# Shaping a minibinder against a YjbD family protein

The target is a YjbD family (DUF3811) protein from Yersiniaceae, or possibly one domain of it. The binding site is mostly helical and mixes charged side chains with small and branched nonpolar ones. The binder has 91 residues.

Target sequence: MKKLTLKDMTESEQREVKTELDRARKHHGRPLTNAEQNRVKDEAIERIMAAREKIAKVARAERKAKRAQPTSATFSWTASISTRPHR

Starting binder: SDEELDEELIDIATELFYERLMGVEGVSSKTYSRAEVRRTVRAVVRRRRAAAGADEDVSDFKLYDASMDFQNRVIFMLDNGESVDLLKLAQ

Folding the sequences together gives this model.
């Protein structure tokens, strides 16, 4: 799967990445090296991608469950009443 | 049903939020229980649905994103040394 870029993420997801960078900087007490920044970003993005995949799985399950209740049941009603026995 | 699928989303968001909280210096299971975190995430999800007008279709992704925004706010406050009552903030 293609790795998410920051421009592909929602504002909330971008804020999560920023929050993790801010926490890492506070923990080290200095500016992060490029390698440290990249590691923190990659870890946050991996969590975001995993969560998105789980949410997509739930959404697919809901679509499948809704398809199990087809609207065509209405048409079968009209077919069943079109024949009236003569008395 | 939507309620059953919301609970799965709530579980997913709760797992993420709890892991993030346990990463904050000074926070432990004694600070916030997983059950409290779950109740908080549920409150955020329910509030996002209640805030939606009749015309808005609130997808699972929108509910997840609302929980993420809340998480980021809490983590920011905790990282700045504030005490946070999760349920009070989520209302």
């Amino acid at each position: 799967m293609k790795k998410l870029t920051l421009k592909d993420m929602t504002e909330s997801e971008q804020r999560e990445v920023k929050t993790e960078l801010d926490r890492a900087r506070k923990h080290h007490g200095r500016p992060l090296t490029n390698a440290e920044q990249n590691r923190v970003k990659d870890e946050a993005i991996e969590r975001i991608m995993a969560a998105r995949e789980k949410i997509a799985k739930v959404a697919r399950a809901e679509r499948k469950a809704k398809r199990a209740q087809p609207t065509s049941a209405t048409f079968s009603w009209t077919a069943s009443i079109s024949t009236r026995p003569h008395r | 049903s939507d309620e059953e699928l919301d609970e799965e989303l709530i579980d997913i968001a709760t797992e993420l939020f709890y892991e993030r909280l346990m990463g904050v210096e000074g926070v432990s299971s004694k600070t916030y229980s997983r059950a409290e975190v779950r109740r908080t995430v549920r409150a955020v999800v329910r509030r996002r649905r209640a805030a939606a007008g009749a015309d808005e279709d609130v997808s699972d992704f929108k509910l997840y994103d609302a929980s993420m925004d809340f998480q980021n706010r809490v983590i920011f406050m905790l990282d700045n040394g504030e005490s946070v009552d999760l349920l009070k903030l989520a209302q």

Every structure and effect described here comes from computer prediction, and none has been confirmed by experiment. Each variant mutates the working design, meaning the best binder so far, and is compared with it. Residues belong to the binder unless marked as the target's.

## 1. D65P

Relative to the starting design, D65P is predicted to disfavor complex formation. Proline may disturb helix 3, but neither binder docks reliably, so contacts cannot explain the result.

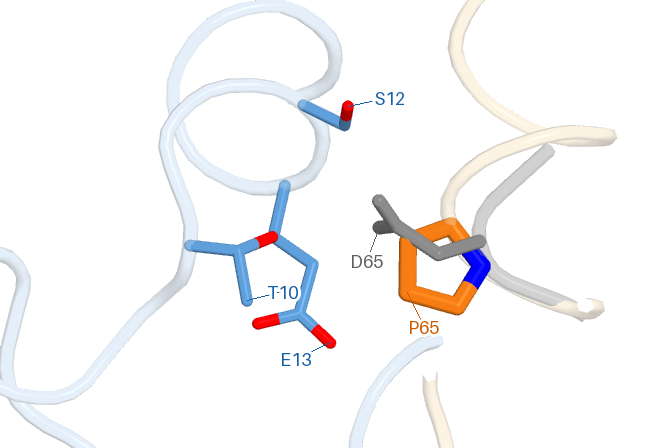
D65P with target T10, S12 and E13, showing the old side chain in gray, the new one in orange and target residues in blue. Dashes in these pictures mark polar contacts in a single prediction; only those that persist from model to model count as bonds in the text.

## 2. I12W/F61M

Swapped into the starting design, I12W/F61M impairs predicted binding. Helix 1 gains a bulky ring while helix 3 loses one. The binder's placement is uncertain before and after, and neither mutation can be singled out.

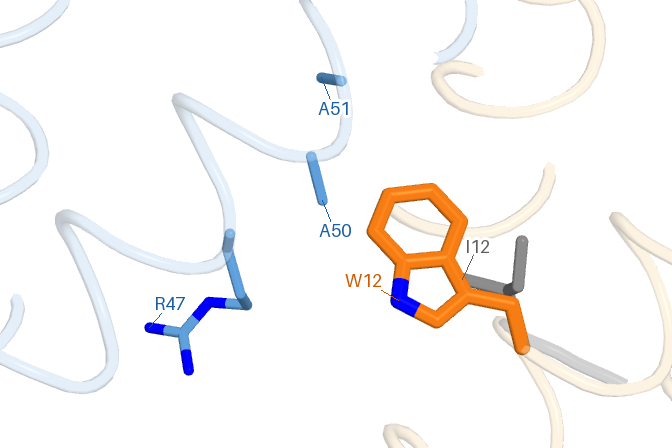
I12W with target R47, A50 and A51, the old binder overlaid on the new pose.

## 3. F61D/D79Y

What F61D/D79Y does to modelled binding is reduce it. Helix 3 trades a ring for a charge at one position and does the reverse at another, again with no dependable structure to interpret.

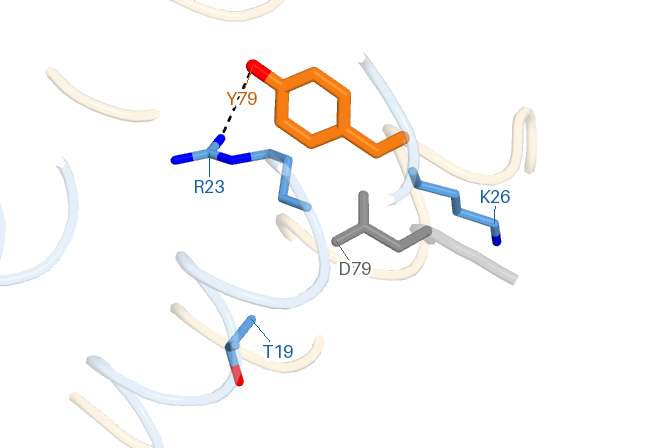
D79Y with target T19, R23 and K26.

## 4. E15D/D60P

Compared with the start, E15D/D60P is predicted to favor the complex, and it becomes the working design. The binder now docks in a well-defined way. P60 in helix 3 rests against target V58, A59 and E62, while D15 in helix 1 makes no consistent contact.

Proline plausibly suits this partly nonpolar patch better than an aspartate, which target E62 could repel. Still, the mutations arrive together, so the credit belongs to the pair.

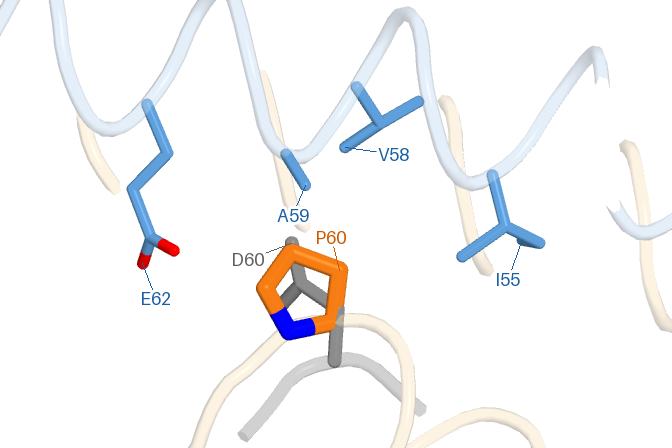
D60P with target I55, V58, A59 and E62.

## 5. E8I/D65T

Introducing E8I/D65T weakens computed binding. Position 8 in helix 1 lies against target V58 either way. D65 hydrogen bonds to target T10, whereas T65 only grazes target S12. Losing that bond may be the cost, even though D69 gains one to target S12.

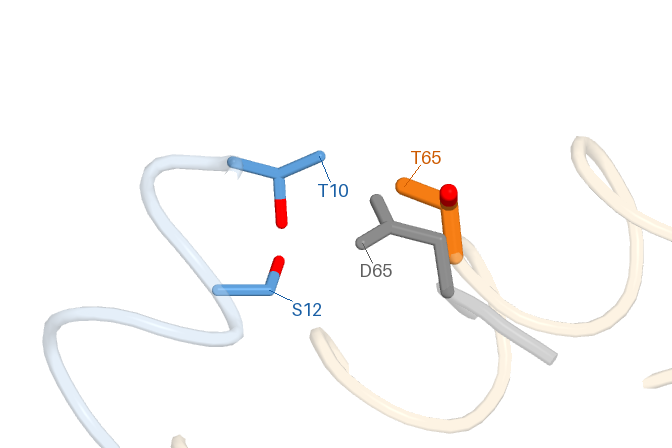
D65T with target T10 and S12.

## 6. E8H

The predicted effect of E8H is to reduce binding. Histidine meets target V58 just as glutamate does, and D65 adds a hydrogen bond to target S12, so the contacts leave the decline unexplained.

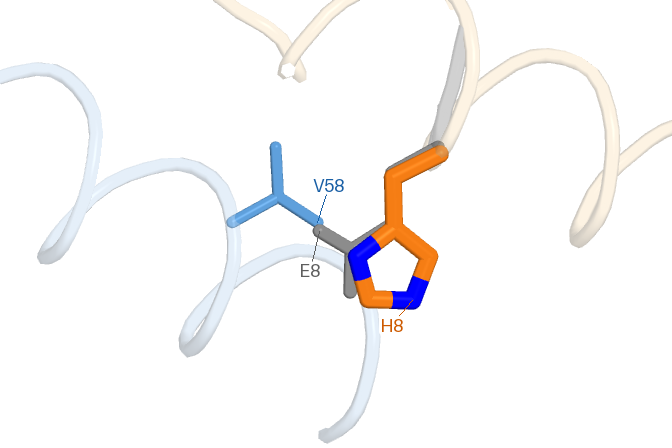
E8H with target V58.

## 7. F61M

Relative to the working design, F61M seems to disfavor the modelled complex. F61 sits against target I55 and A56, while methionine only brushes target R52 and I55. A broad, rigid ring probably covers this nonpolar surface better than a flexible chain.

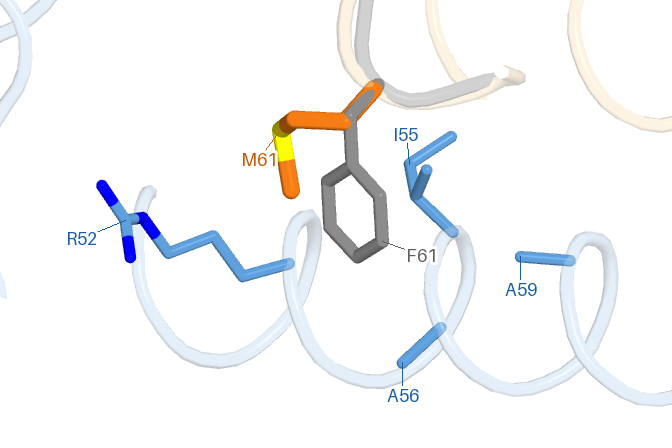
F61M with target R52, I55, A56 and A59.

## 8. D2K/I75Y

Swapping in D2K/I75Y leaves predicted binding about the same, and neither mutation is kept. In helix 1, K2 removes a negative charge near target E62 but finds no lasting partner. In helix 3, I75 skims target T19 and R23, whereas Y75 lies against that arginine and hydrogen bonds to it. D65 also bonds to target S12. These attractive-looking contacts bring no clear net gain.

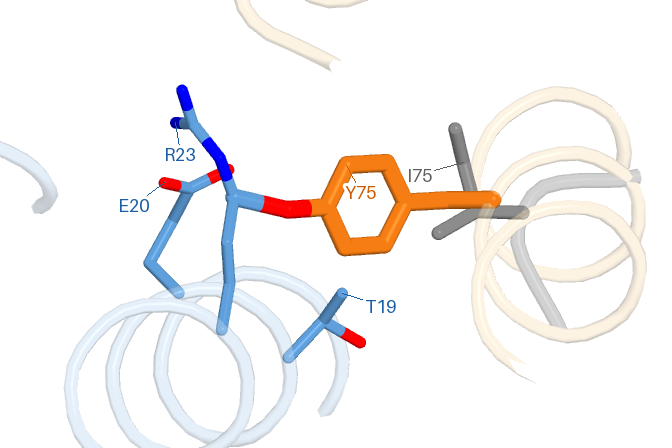
I75Y with target T19, E20 and R23.

## 9. F61L/D69N

What F61L/D69N does to expected binding is lower it. Beforehand, F61 covers target I55 and A56, and D69, also in helix 3, lightly touches target S12. Afterwards the binder cannot be placed with confidence. Losing the ring is a plausible cause, though D69N may contribute.

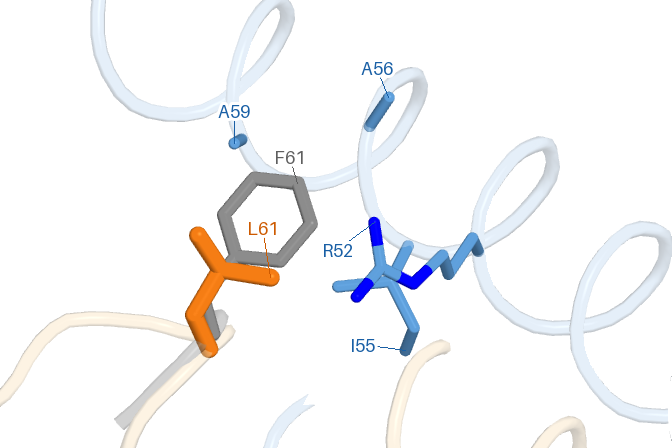
F61L with target R52, I55, A56 and A59.

## 10. I12E

Against the working design, I12E is predicted to strongly disfavor complex formation. I12 in helix 1 nestles against target K54 and I55, and with glutamate there the docking becomes uncertain. A nearby lysine might seem to invite an acid, but its long hydrocarbon stem and the neighboring isoleucine likely favor a nonpolar partner.

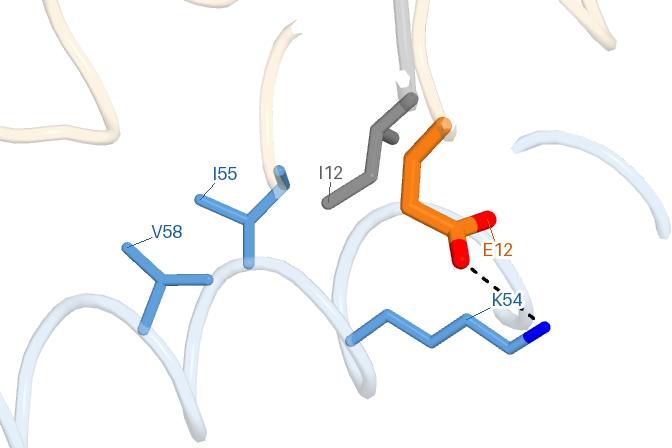
I12E with target K54, I55 and V58.

## 11. D79L

Placed in the working design, D79L boosts predicted binding and is carried forward. D79 in helix 3 makes only glancing contact with target T19, R23 and K26. Leucine settles against target D22, R23 and K26, with a backbone hydrogen bond to that lysine. Elsewhere, R20 gains a salt bridge with target E20, and D65 a hydrogen bond to target S12.

Leucine probably fits against the carbon portions of these charged side chains, while also removing an acid from the vicinity of target D22.

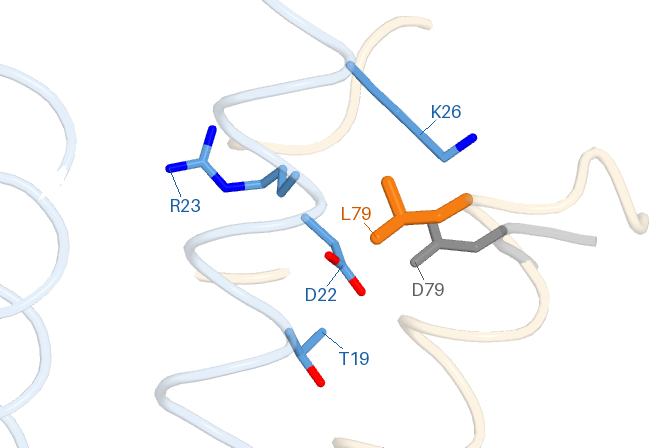
D79L with target T19, D22, R23 and K26.

## 12. F61M/L79I

The computed effect of F61M/L79I is weaker binding. Methionine exchanges the ring's packing against target I55, A56 and A59 for faint contact with target R52 and I55. I79 keeps leucine's neighbors but loses the backbone bond to target K26, which now hydrogen bonds with N80. Since F61M is unfavorable alone in variant 7, it may account for this drop too.

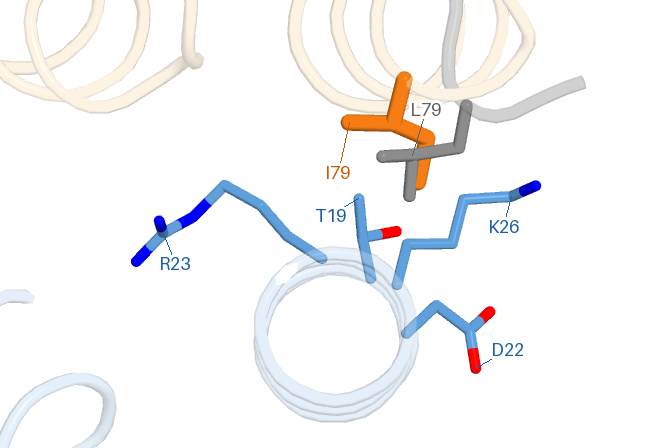
L79I with target T19, D22, R23 and K26.

## 13. F61Q

Relative to the working design, F61Q sharply disfavors the predicted complex. Where phenylalanine spans target I55, A56 and A59, glutamine hardly reaches the isoleucine. D65 also loses its hydrogen bonds to target T10 and S12. A polar amide seems a poor match for this patch, and the ring may help hold nearby parts of helix 3 in place.

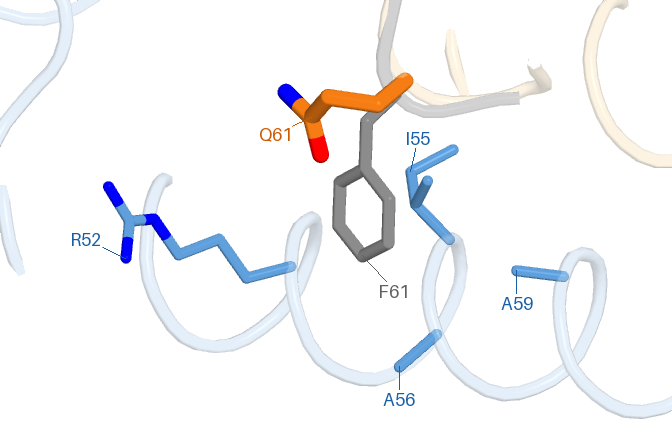
F61Q with target R52, I55, A56 and A59.

## 14. P60Y

Swapping in P60Y impairs modelled binding. Tyrosine keeps proline's contacts with target V58, A59 and E62, but neighboring F61 loses touch with target A59. Compact, rigid proline may seat this end of helix 3 better.

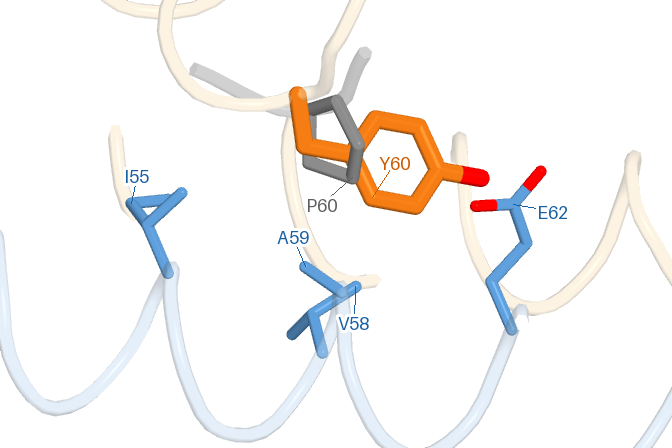
P60Y with target I55, V58, A59 and E62.

## 15. L79F

What L79F does to predicted binding is reduce it greatly. The ring lies against target T19 and R23, giving up leucine's contacts with target D22 and K26, including the backbone hydrogen bond. Both side chains are nonpolar, so size and shape appear to matter here.

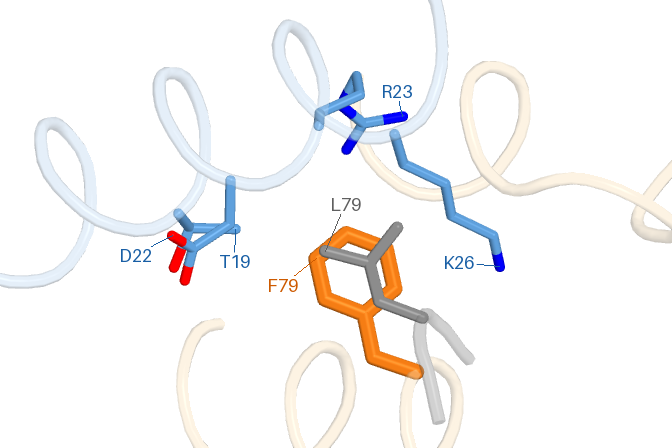
L79F with target T19, D22, R23 and K26.

## 16. D2L

Compared with the working design, D2L is predicted to favor complex formation, and it is kept. Aspartate sits close to the like charge of target E62, whereas leucine leans on target K66. D2K also removes the acid in variant 8, alongside I75Y, without a net gain. This suggests that leucine's packing matters in addition to any relief from repulsion.

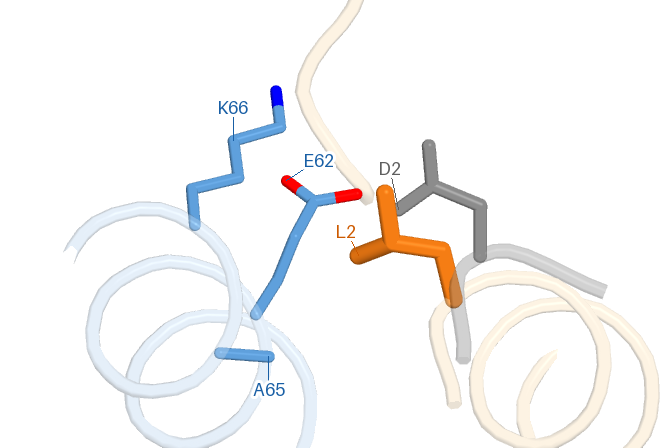
D2L with target E62, A65 and K66.

## 17. L5A/L79I

Introducing L5A/L79I does not appreciably alter computed binding, so the working design stays. L5 in helix 1 touches target V58, A61 and E62, while alanine reaches only the last. I79 packs against target D22, R23 and K26 without leucine's backbone bond. Both mutations may be tolerated, or their effects may cancel.

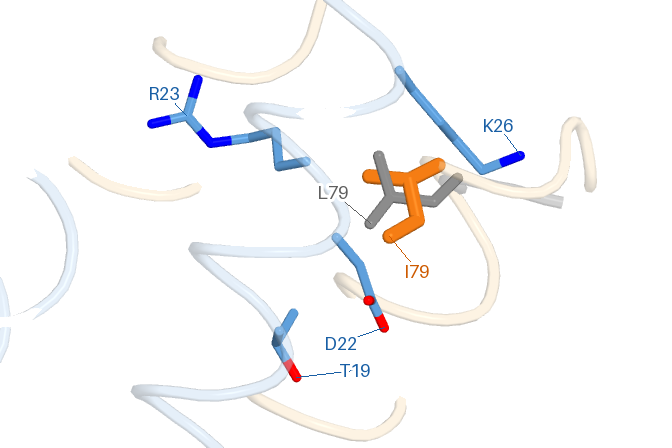
L79I with target T19, D22, R23 and K26.

## 18. N72K

The predicted effect of N72K is a large loss of binding. N72 in helix 3 hydrogen bonds to the backbone of target S12 and rests against target R15 and E16. With lysine, no reliable arrangement emerges. The longer, positive side chain probably cannot reproduce that bond and may be repelled by target R15.

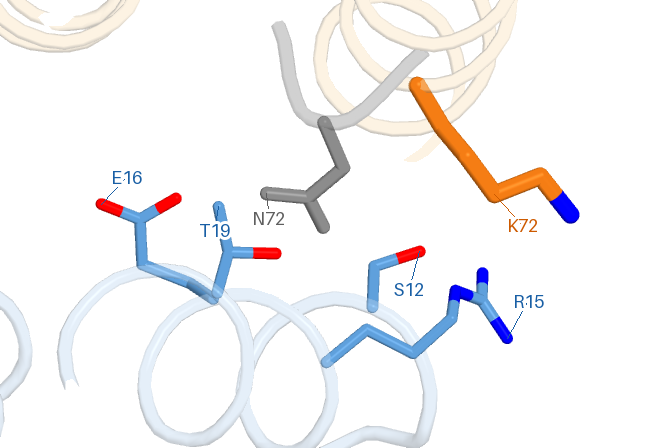
N72K with target S12, R15, E16 and T19.

## 19. A13F/F76E

Relative to the working design, A13F/F76E favors the modelled complex, and both mutations are kept. Neither original residue contacts the target consistently. Now F13 in helix 1 meets target I55, and E76 in helix 3 forms a salt bridge with target R15.

The surrounding interface shifts too. L2 reaches target A65, L16 reaches target A51, and Y64 hydrogen bonds to target E13. Meanwhile I12 leaves target I55, P60 leaves target V58, and Y64 leaves target A51. Each new side chain suits its partner, but their contributions cannot be separated.

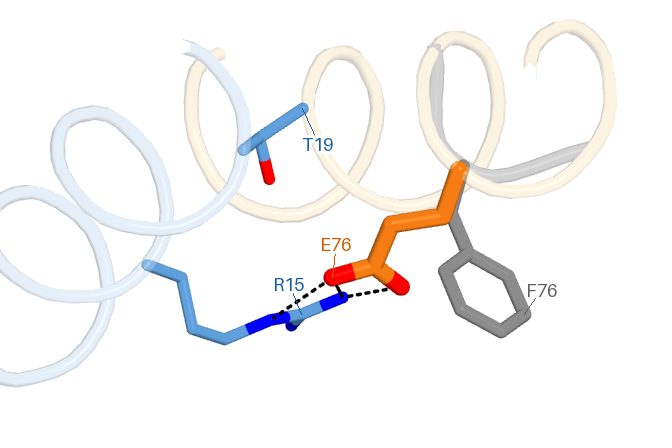
F76E with target R15 and T19.

## The final design

Variant 19 is the best overall, carrying D2L/A13F/E15D/D60P/F76E/D79L. Its predicted binding is far better than the starting design's, and its interface is modelled with confidence.

Final binder: SLEELDEELIDIFTDLFYERLMGVEGVSSKTYSRAEVRRTVRAVVRRRRAAAGADEDVSPFKLYDASMDFQNRVIEMLLNGESVDLLKLAQ

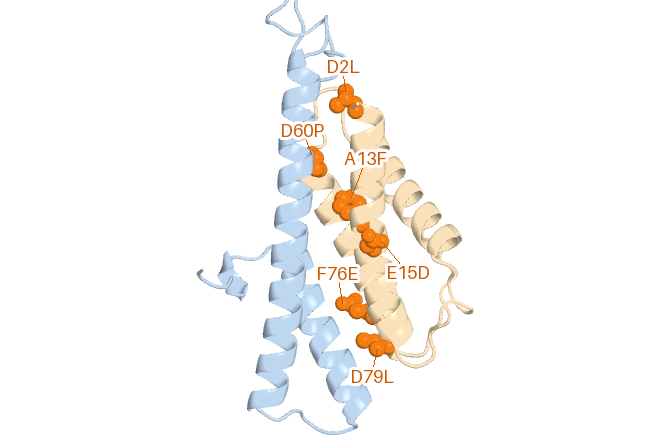
The final complex, with the target in pale blue, the binder in pale orange and side chains that differ from the start as orange spheres.

## What this target wants from a binder

Along the target helix from A51 to K66, the predictions favor nonpolar side chains: an aromatic ring at binder position 61, isoleucine at 12, compact proline at 60 and leucine at 2. At the target's D22, R23 and K26 patch, they favor a branched aliphatic residue at 79, with leucine best supported and isoleucine possibly tolerated.

Around target S12 and R15, they favor polar partners: asparagine at 72 and probably aspartate at 65. E76 adds a complementary charge there and F13 extends the nonpolar face, though these are supported only as a pair.

The clearest things to avoid, by these predictions, are an acid at 12, a polar replacement for the ring at 61, lysine at 72 and phenylalanine at 79.